Minibinder variants against bacterial holo-[acyl-carrier-protein] synthase

Target, holo-[acyl-carrier-protein] synthase: MVAGVGVDLVVVGRVEAALKRWGERLTGRLFTSREREEAARSPHPSASLAARFAAKEAFLKALGSGLFQVPFREIEVIREPSGRPRLELHGSAARLCREKGVKGVHLSLSHDGGVAIAVVVLEV

Starting binder: LLDQLEQAHVRFGMILEMLEDAEPSELKHVIKKSDKLIDDYKPVAERVEEEGEELSEETKEVAKEVEEVMSEFMKVYKKRLADLLAQ

Predicted starting complex, target first:
């Protein structure tokens, strides 16, 4: 049964500019080292990071959670060998899902024309 | 708390960039995103005030950085809200 749907859309260039301006020393707090390494290997590293940021926001929206309830690095975006994205939840993010009875978390990412979009679907 | 403030720093920075460059047709939606960010940050700001001098120096430093970006953000927010009402 679907318990929630979250969508977030971001402009890649604006995410990149904000991370560069405000997040140089803070990027490690938002993204895991694995996420940063995977993004760096992408044909479009900035779009990859923007899509991952959108995914984390979409996840919180799907839960109905406030934007600051869990650290973003605990909502980790992983690329499977097939290229398929999925969310891996850690720490307080995982606990929150268990408390809300979430059994499945589904993610889809896309970017084109300088825009990244993420959709998260939660199952109970 | 420190993680929340660091996220706020980046998120207010990102929304500021969105506001500055929003096309007239997109402005209403960016203002709505801004409103949600402000509302969701309020509990974080309240905790900063509550803990006060008990905060670590690192947390105080990031809180100050958030205040600085929010000051810039509020200036742009007011301008773009006026732009929205004029269209």

All structures and outcomes described here were computed predictions, and none was tested experimentally.

The first step was p.Asp40Met in the binder's second helix, where the aspartate had rested against target Leu67 and Phe68 and hydrogen-bonded to the Leu67 backbone. The variant ranked far better and became the incumbent. Methionine gave up the hydrogen bond but still touched both residues, and binder Gln7 gained a bond to the backbone of target Phe72. A flexible, nonpolar side chain probably suited this greasy loop, at least in this sequence background.

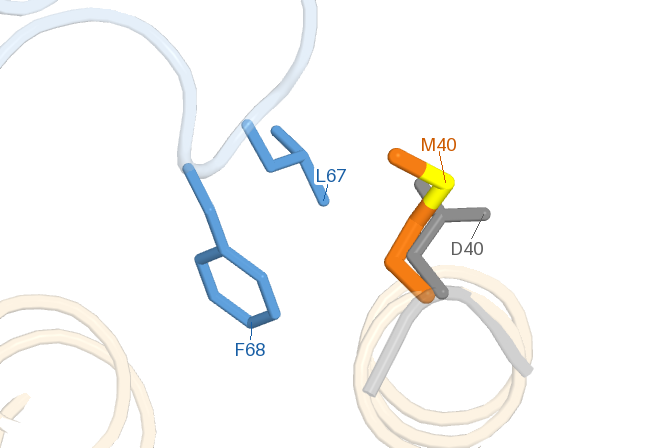
The p.Asp40Met site beside target Leu67 and Phe68, with the old side chain in gray overlaid on the new pose, the new one in orange and target residues in blue. Dashes in these pictures mark polar contacts in a single prediction; the text counts only contacts that most of the models share.

Next, p.Arg11Leu was paired with p.Lys36Arg. Binder Arg11, in the first helix, had formed a salt bridge with target Glu57, bonded to the Leu67 backbone and touched Leu67, Phe68 and Phe72; binder Lys36, in the second, had leaned on Leu67. The modelled interaction became much weaker, and the pair was dropped. Leu11 sat among target Leu30, Phe53, Phe68 and Phe72, while Arg36 reached target Lys61 and the Ser65 backbone. Losing the polar bonds of Arg11 may have been costly here, although the step did not separate the mutations.

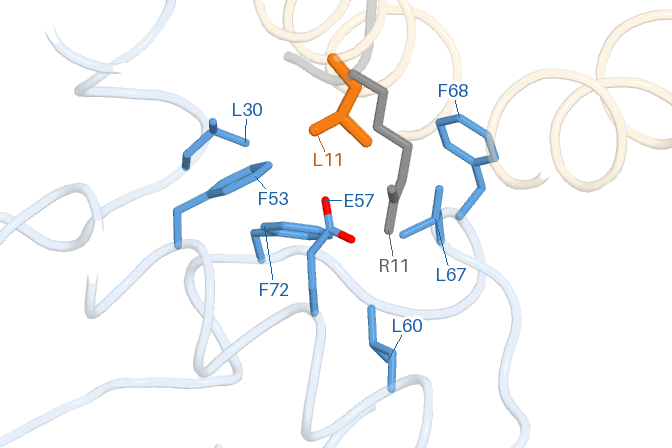
The p.Arg11Leu site with target Leu30, Phe53, Glu57, Leu67, Phe68 and Phe72.

In the binder's third helix, p.Glu65Arg replaced a glutamate that had formed salt bridges with target Arg25 and Arg29. It was predicted to be severely damaging, so the incumbent stayed. Both bridges vanished and the new arginine lay close to Arg25, making charge repulsion a likely part of the explanation.

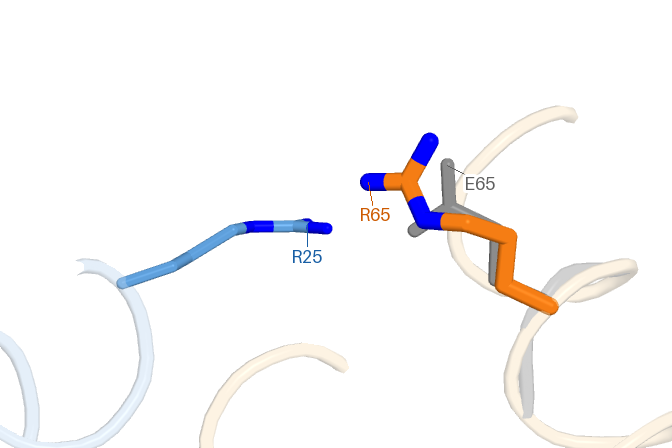
The p.Glu65Arg site beside target Arg25, with the old binder overlaid on the new pose.

The following step combined p.Gln7Thr, p.Ala8Ile and p.His9Leu in the first helix. Gln7 had touched target Phe68 and Pro71 and bonded to the Phe72 backbone, Ala8 had met Phe68, and His9 had touched target Arg25 and Leu26 and bonded to Arg29. The result was far inferior by the score and was discarded. Thr7 and Ile8 contacted only Phe68, and the new leucine only Arg29. The lost hydrogen bonds plausibly mattered, but no single mutation could be blamed.

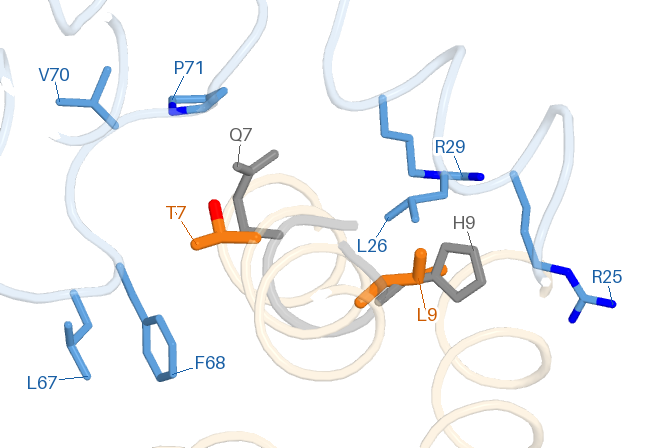
The p.Gln7Thr and p.His9Leu sites with target Arg25, Leu26, Arg29, Phe68 and Pro71.

Then p.Arg11Leu was tried with p.Asp21Gly and p.Met40Asp. In the incumbent, Arg11 had bridged to target Glu57 and engaged the Leu67 loop, Asp21 had held target Arg14 through a salt bridge and a backbone hydrogen bond, and Met40 had covered Leu67 and Phe68. This combination ranked better, and all three mutations were carried forward. Leu11 nestled against target Phe53, Phe68 and Phe72, Gly21 kept the backbone bond, and Asp40 again bonded to the Leu67 backbone. Possibly Asp40 supplied the backbone partner that left with Arg11, which Met40 could not do. That would fit the earlier setback with leucine, though a contribution from Gly21 could not be excluded.

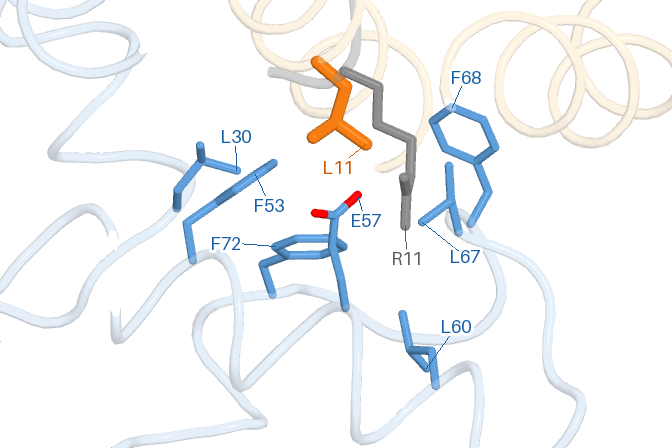
The p.Arg11Leu site among target Phe53, Glu57, Leu67, Phe68 and Phe72.

Another step brought together p.Met18Trp, p.Gly21Asn and p.Lys36Gln. Met18, in the first helix, had touched target Val10, Arg14 and Phe53, Gly21 had bonded to Arg14, and Lys36 had lain against Leu67. The variant ranked worse and was not kept. Asn21 and Gln36 preserved their predecessors' contacts, whereas Trp18 traded target Phe53 for Val11. The rigid ring may have fitted less well than methionine, although it was not tested alone.

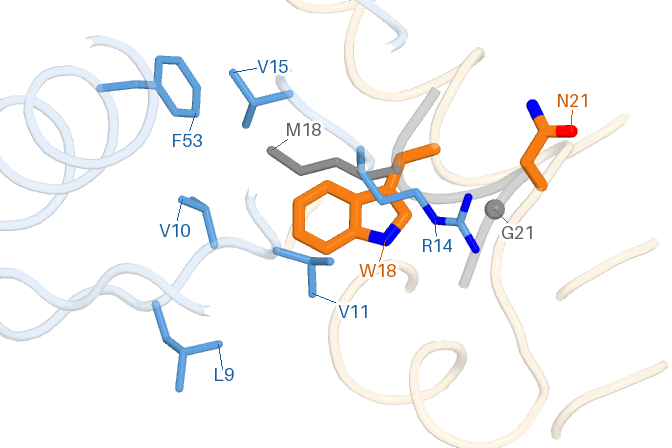
The p.Met18Trp and p.Gly21Asn sites with target Val10, Val11, Arg14 and Phe53.

The single mutation p.Met14Tyr altered a first-helix residue that had sat against target Val15, Leu26 and Phe53. The modelled interaction weakened sharply, and methionine was retained. Tyrosine still met Val15 and Phe53 but left Leu26 for target Arg14 and Ala18. This hydrophobic patch apparently accommodated a pliable chain better than a bulky ring with a polar tip.

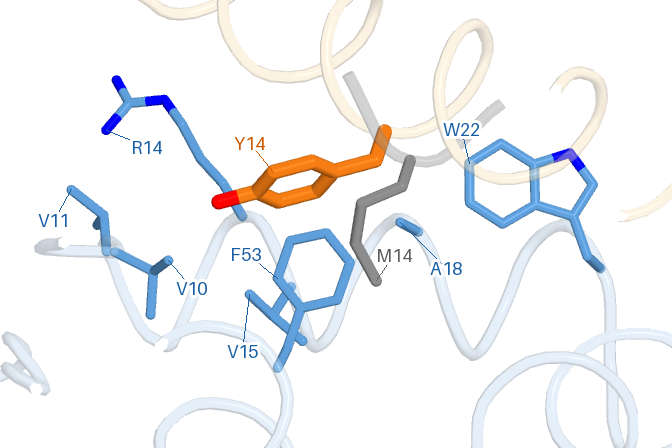
The p.Met14Tyr site with target Arg14, Val15, Ala18 and Phe53.

After that came p.Gly21Ser with p.Asp40Trp. Gly21 had offered only its backbone to target Arg14, while Asp40 had touched target Gly66, Leu67 and Phe68 and bonded to the Leu67 backbone. By the score, the pair was inferior to the incumbent. Serine added a hydrogen bond to Arg14, but tryptophan touched only Phe68. Loss of the Leu67 bond was a plausible cause, consistent with Asp40 being useful alongside Leu11.

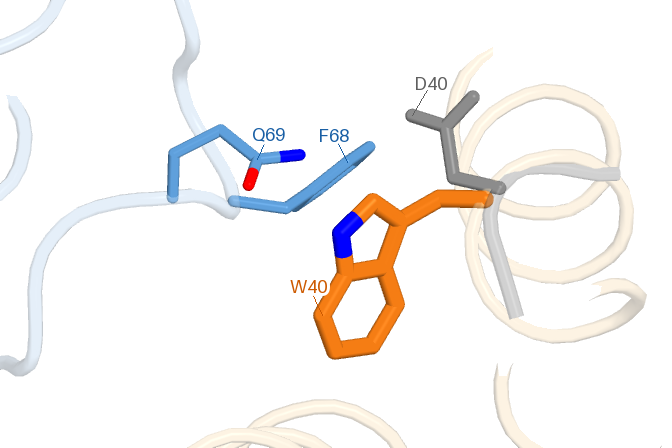
The p.Asp40Trp site near target Phe68 and Gln69, with the old binder overlaid on the new pose.

On its own, p.Lys36Arg changed the lysine lying against target Leu67. It was predicted to be tolerated, ranking about level, and the incumbent kept lysine. Arginine held the Leu67 contact and bonded to the backbone of target Ser65, but also approached the positive charge of target Lys61, so gain and penalty may have cancelled. This suggested that Leu11 had been the main liability when the two were paired earlier, albeit in a different background.

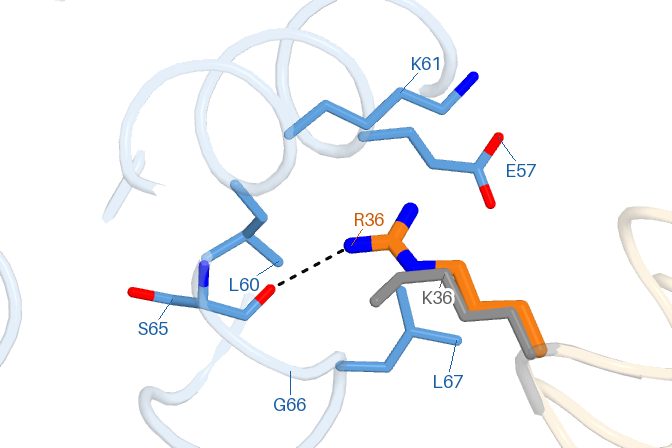
The p.Lys36Arg site with target Lys61, Ser65 and Leu67.

The first helix then received p.Glu6Asp, p.Val10Ile and p.Glu17Leu. Binder Glu6 had bridged to target Arg25 and touched Arg29; binder Val10 had met target Arg25, Leu26, Arg29 and Leu30; and binder Glu17 had touched target Ala18 and bridged to Arg21. The variant ranked far worse and was set aside. Asp6 bridged to both Arg25 and Arg29, Ile10 additionally reached target Trp22, and Leu17 lay on target Ala17 and Ala18 without a salt bridge. Crowding by isoleucine or a poor fit of leucine could have outweighed the added contacts.

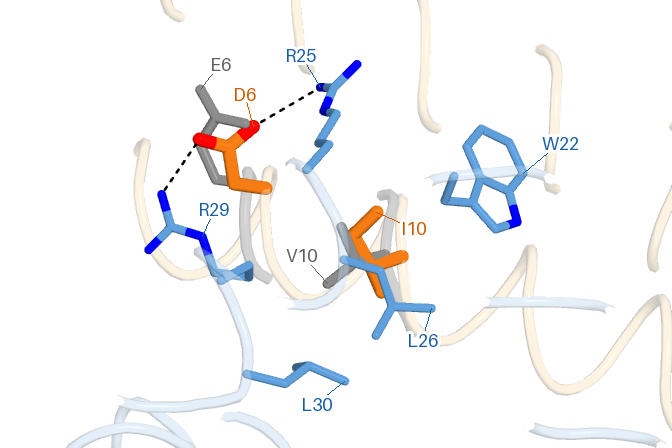
The p.Val10Ile and p.Glu6Asp sites with target Trp22, Arg25, Leu26, Arg29 and Leu30.

In the next step, p.Glu17Leu accompanied p.Val44Tyr, replacing the partner of target Arg21 and a second-helix valine that had touched target Phe68. Together they were predicted to be very damaging, and neither was adopted. Leu17 met target Ala17, Ala18 and Arg21, and Tyr44 stayed on Phe68, while binder Gln4 lost its bond to the Phe68 backbone. Tyrosine may have disturbed that loop, though Leu17, shared with the previous variant, was also suspect.

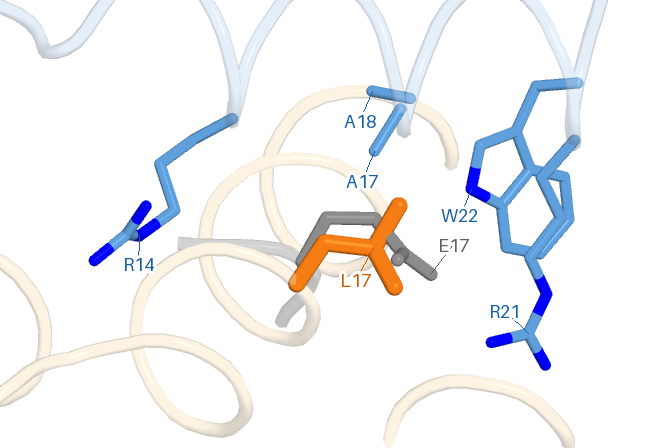
The p.Glu17Leu site with target Ala17, Ala18 and Arg21.

Two charged positions changed with p.Lys33Ala and p.Glu65Asp. Lys33, in the second helix, had formed salt bridges with target Asp8 and Glu57, and Glu65 with target Arg25. The modelled interaction was much weaker, leaving the incumbent in place. Ala33 made no lasting contact, and Asp65 only grazed Arg25. Losing charge pairing at both sites probably accounted for the drop.

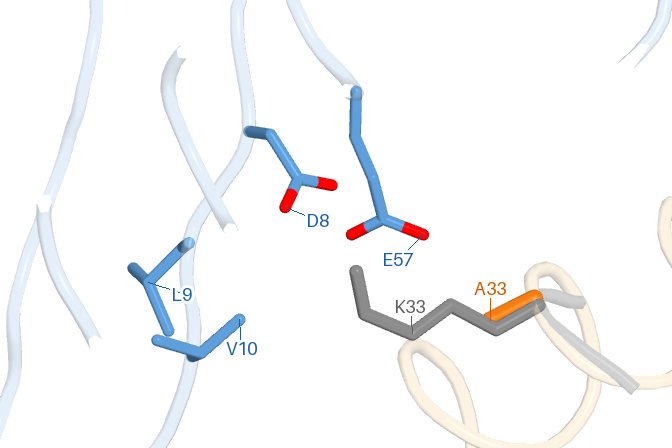
The p.Lys33Ala site with target Asp8 and Glu57.

The mutation p.Glu17Ala trimmed the glutamate that had touched target Ala18 and paired with Arg21. The ranking was essentially unchanged, and glutamate stayed. The new alanine rested on target Ala17 and Ala18 with no salt bridge. That bridge therefore seemed dispensable, so the Leu17 variants had more likely suffered from leucine itself or from their accompanying mutations.

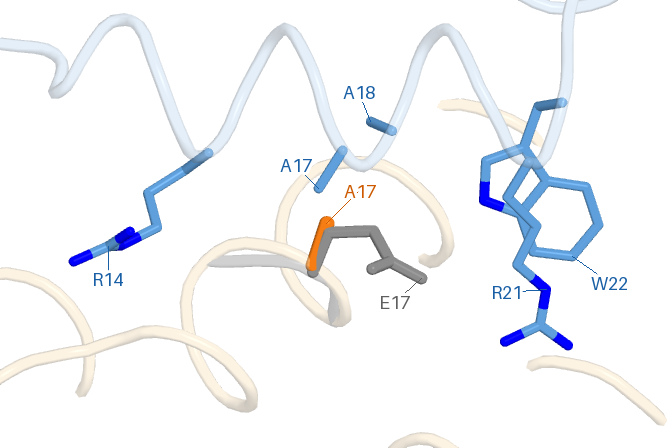
The p.Glu17Ala site with target Ala17, Ala18 and Arg21.

Next, p.Val10Ala was combined with p.Glu65Asp. Binder Val10 had contacted target Arg25, Leu26, Arg29 and Leu30, and Glu65 had bridged to Arg25. The pair was superior by the score and became the incumbent. Ala10 kept all those neighbours except Arg25, with which Asp65 this time formed a salt bridge. Binder Leu11 also reached target Leu30, and binder Glu17 bonded to target Trp22. A smaller residue at position 10 may have let the helix settle better, in keeping with the isoleucine result, but neither mutation was isolated.

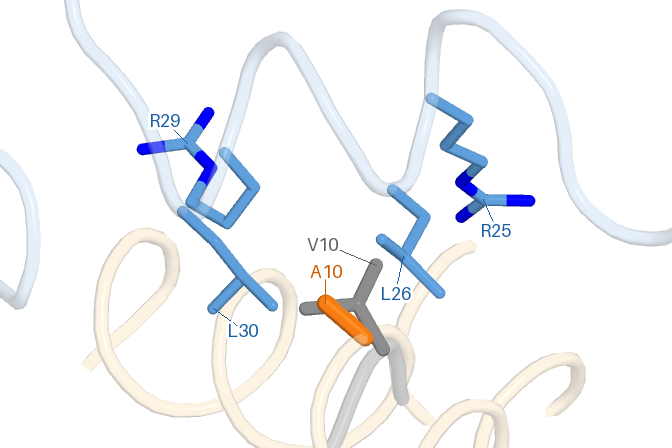
The p.Val10Ala site with target Arg25, Leu26, Arg29 and Leu30.

A further step applied p.Glu6Lys, p.Met18Glu and p.Lys36Arg. Glu6 had paired with target Arg25 and touched Arg29, Met18 had covered target Val10, Arg14 and Phe53, and Lys36 had touched target Leu67. This set ranked worse and was dropped. Lys6 kept only Arg29, Glu18 kept only Arg14, and Arg36 again added a bond to the target Ser65 backbone. Since Arg36 alone had been tolerated, the reversed charge at position 6 and the lost nonpolar contacts at 18 were the likelier causes.

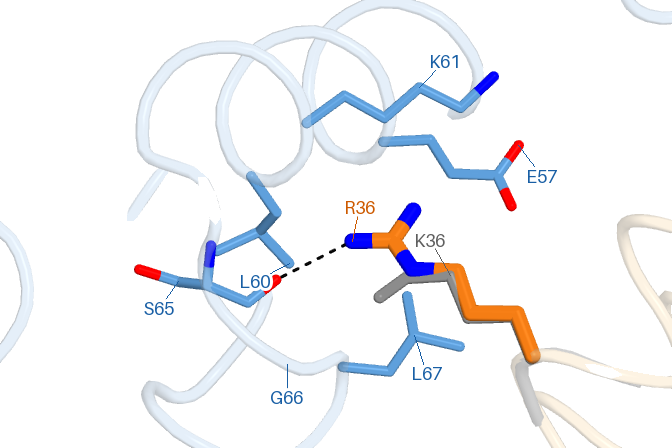
The p.Lys36Arg site near target Lys61, Ser65, Gly66 and Leu67.

The mutations p.Glu6Val, p.Ala22Ile and p.Leu37Arg were then made together. Glu6 had bridged to target Arg25, the binder loop residue Ala22 had just brushed target Arg14, and Leu37, in the second helix, had lain against target Leu67 and Phe68. They were predicted to be highly damaging and were not retained. Val6 touched only target Arg29, Ile22 remained peripheral, and Arg37 kept Leu67 but exchanged Phe68 for a salt bridge with target Glu57. The new bridge presumably could not repay the lost hydrophobic contact and Arg25 pairing.

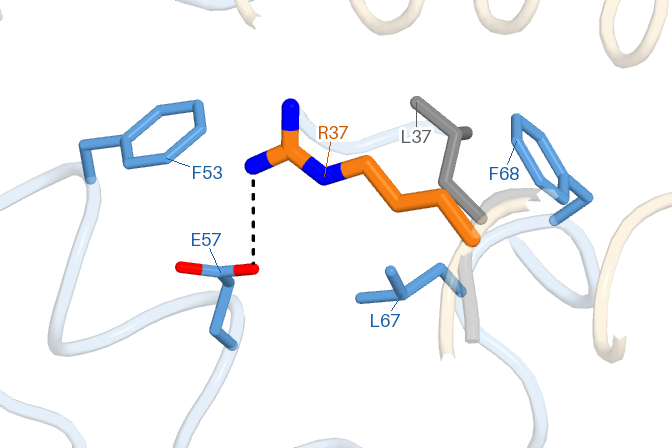
The p.Leu37Arg site with target Phe53, Glu57, Leu67 and Phe68.

The best design overall carried p.Val10Ala, p.Arg11Leu, p.Asp21Gly and p.Glu65Asp. It ranked far better than the start, and its interface was predicted with confidence.

Final binder: LLDQLEQAHALFGMILEMLEGAEPSELKHVIKKSDKLIDDYKPVAERVEEEGEELSEETKEVAKDVEEVMSEFMKVYKKRLADLLAQ

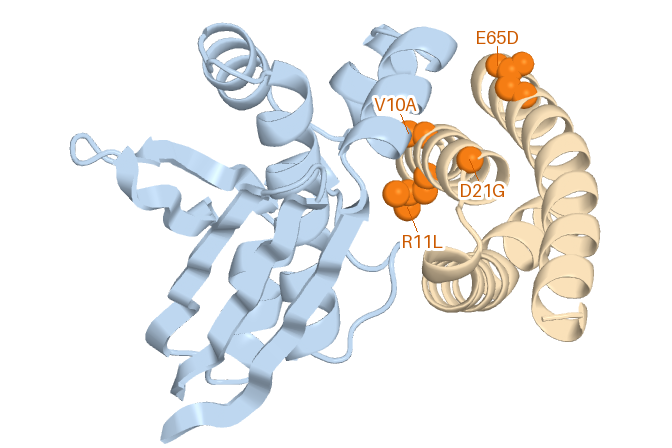
The whole final complex, with the target in pale blue, the binder in pale orange and side chains that differ from the start as orange spheres.

Taken together, the predictions favored a nonpolar first-helix face of modest bulk: binder Ala10 against target Leu26 and Leu30, binder Leu11 among target Phe53, Phe68 and Phe72, and flexible methionines at 14 and 18 beside Phe53. At the target's Leu67 and Phe68 loop, they favored aliphatic side chains at binder positions 37 and 44, with Gln7 and Asp40 bonding to the loop's backbone. Positions 11 and 40 appeared linked, since Met40 did well with Arg11, while Leu11 advanced only alongside Asp40 and Gly21. Around this core, the preferred designs placed acids at binder positions 6 and 65 toward target Arg25, and Lys33 toward target Asp8 and Glu57. Alanine at binder position 17 and arginine at 36 were tolerated. The clearest things to avoid were arginine at 65 and tyrosine at 14. Combined mutations also cautioned, less directly, against extra bulk at 10, large aromatics at 18, 40 and 44, leucine at 17, and charge at 18 or 37.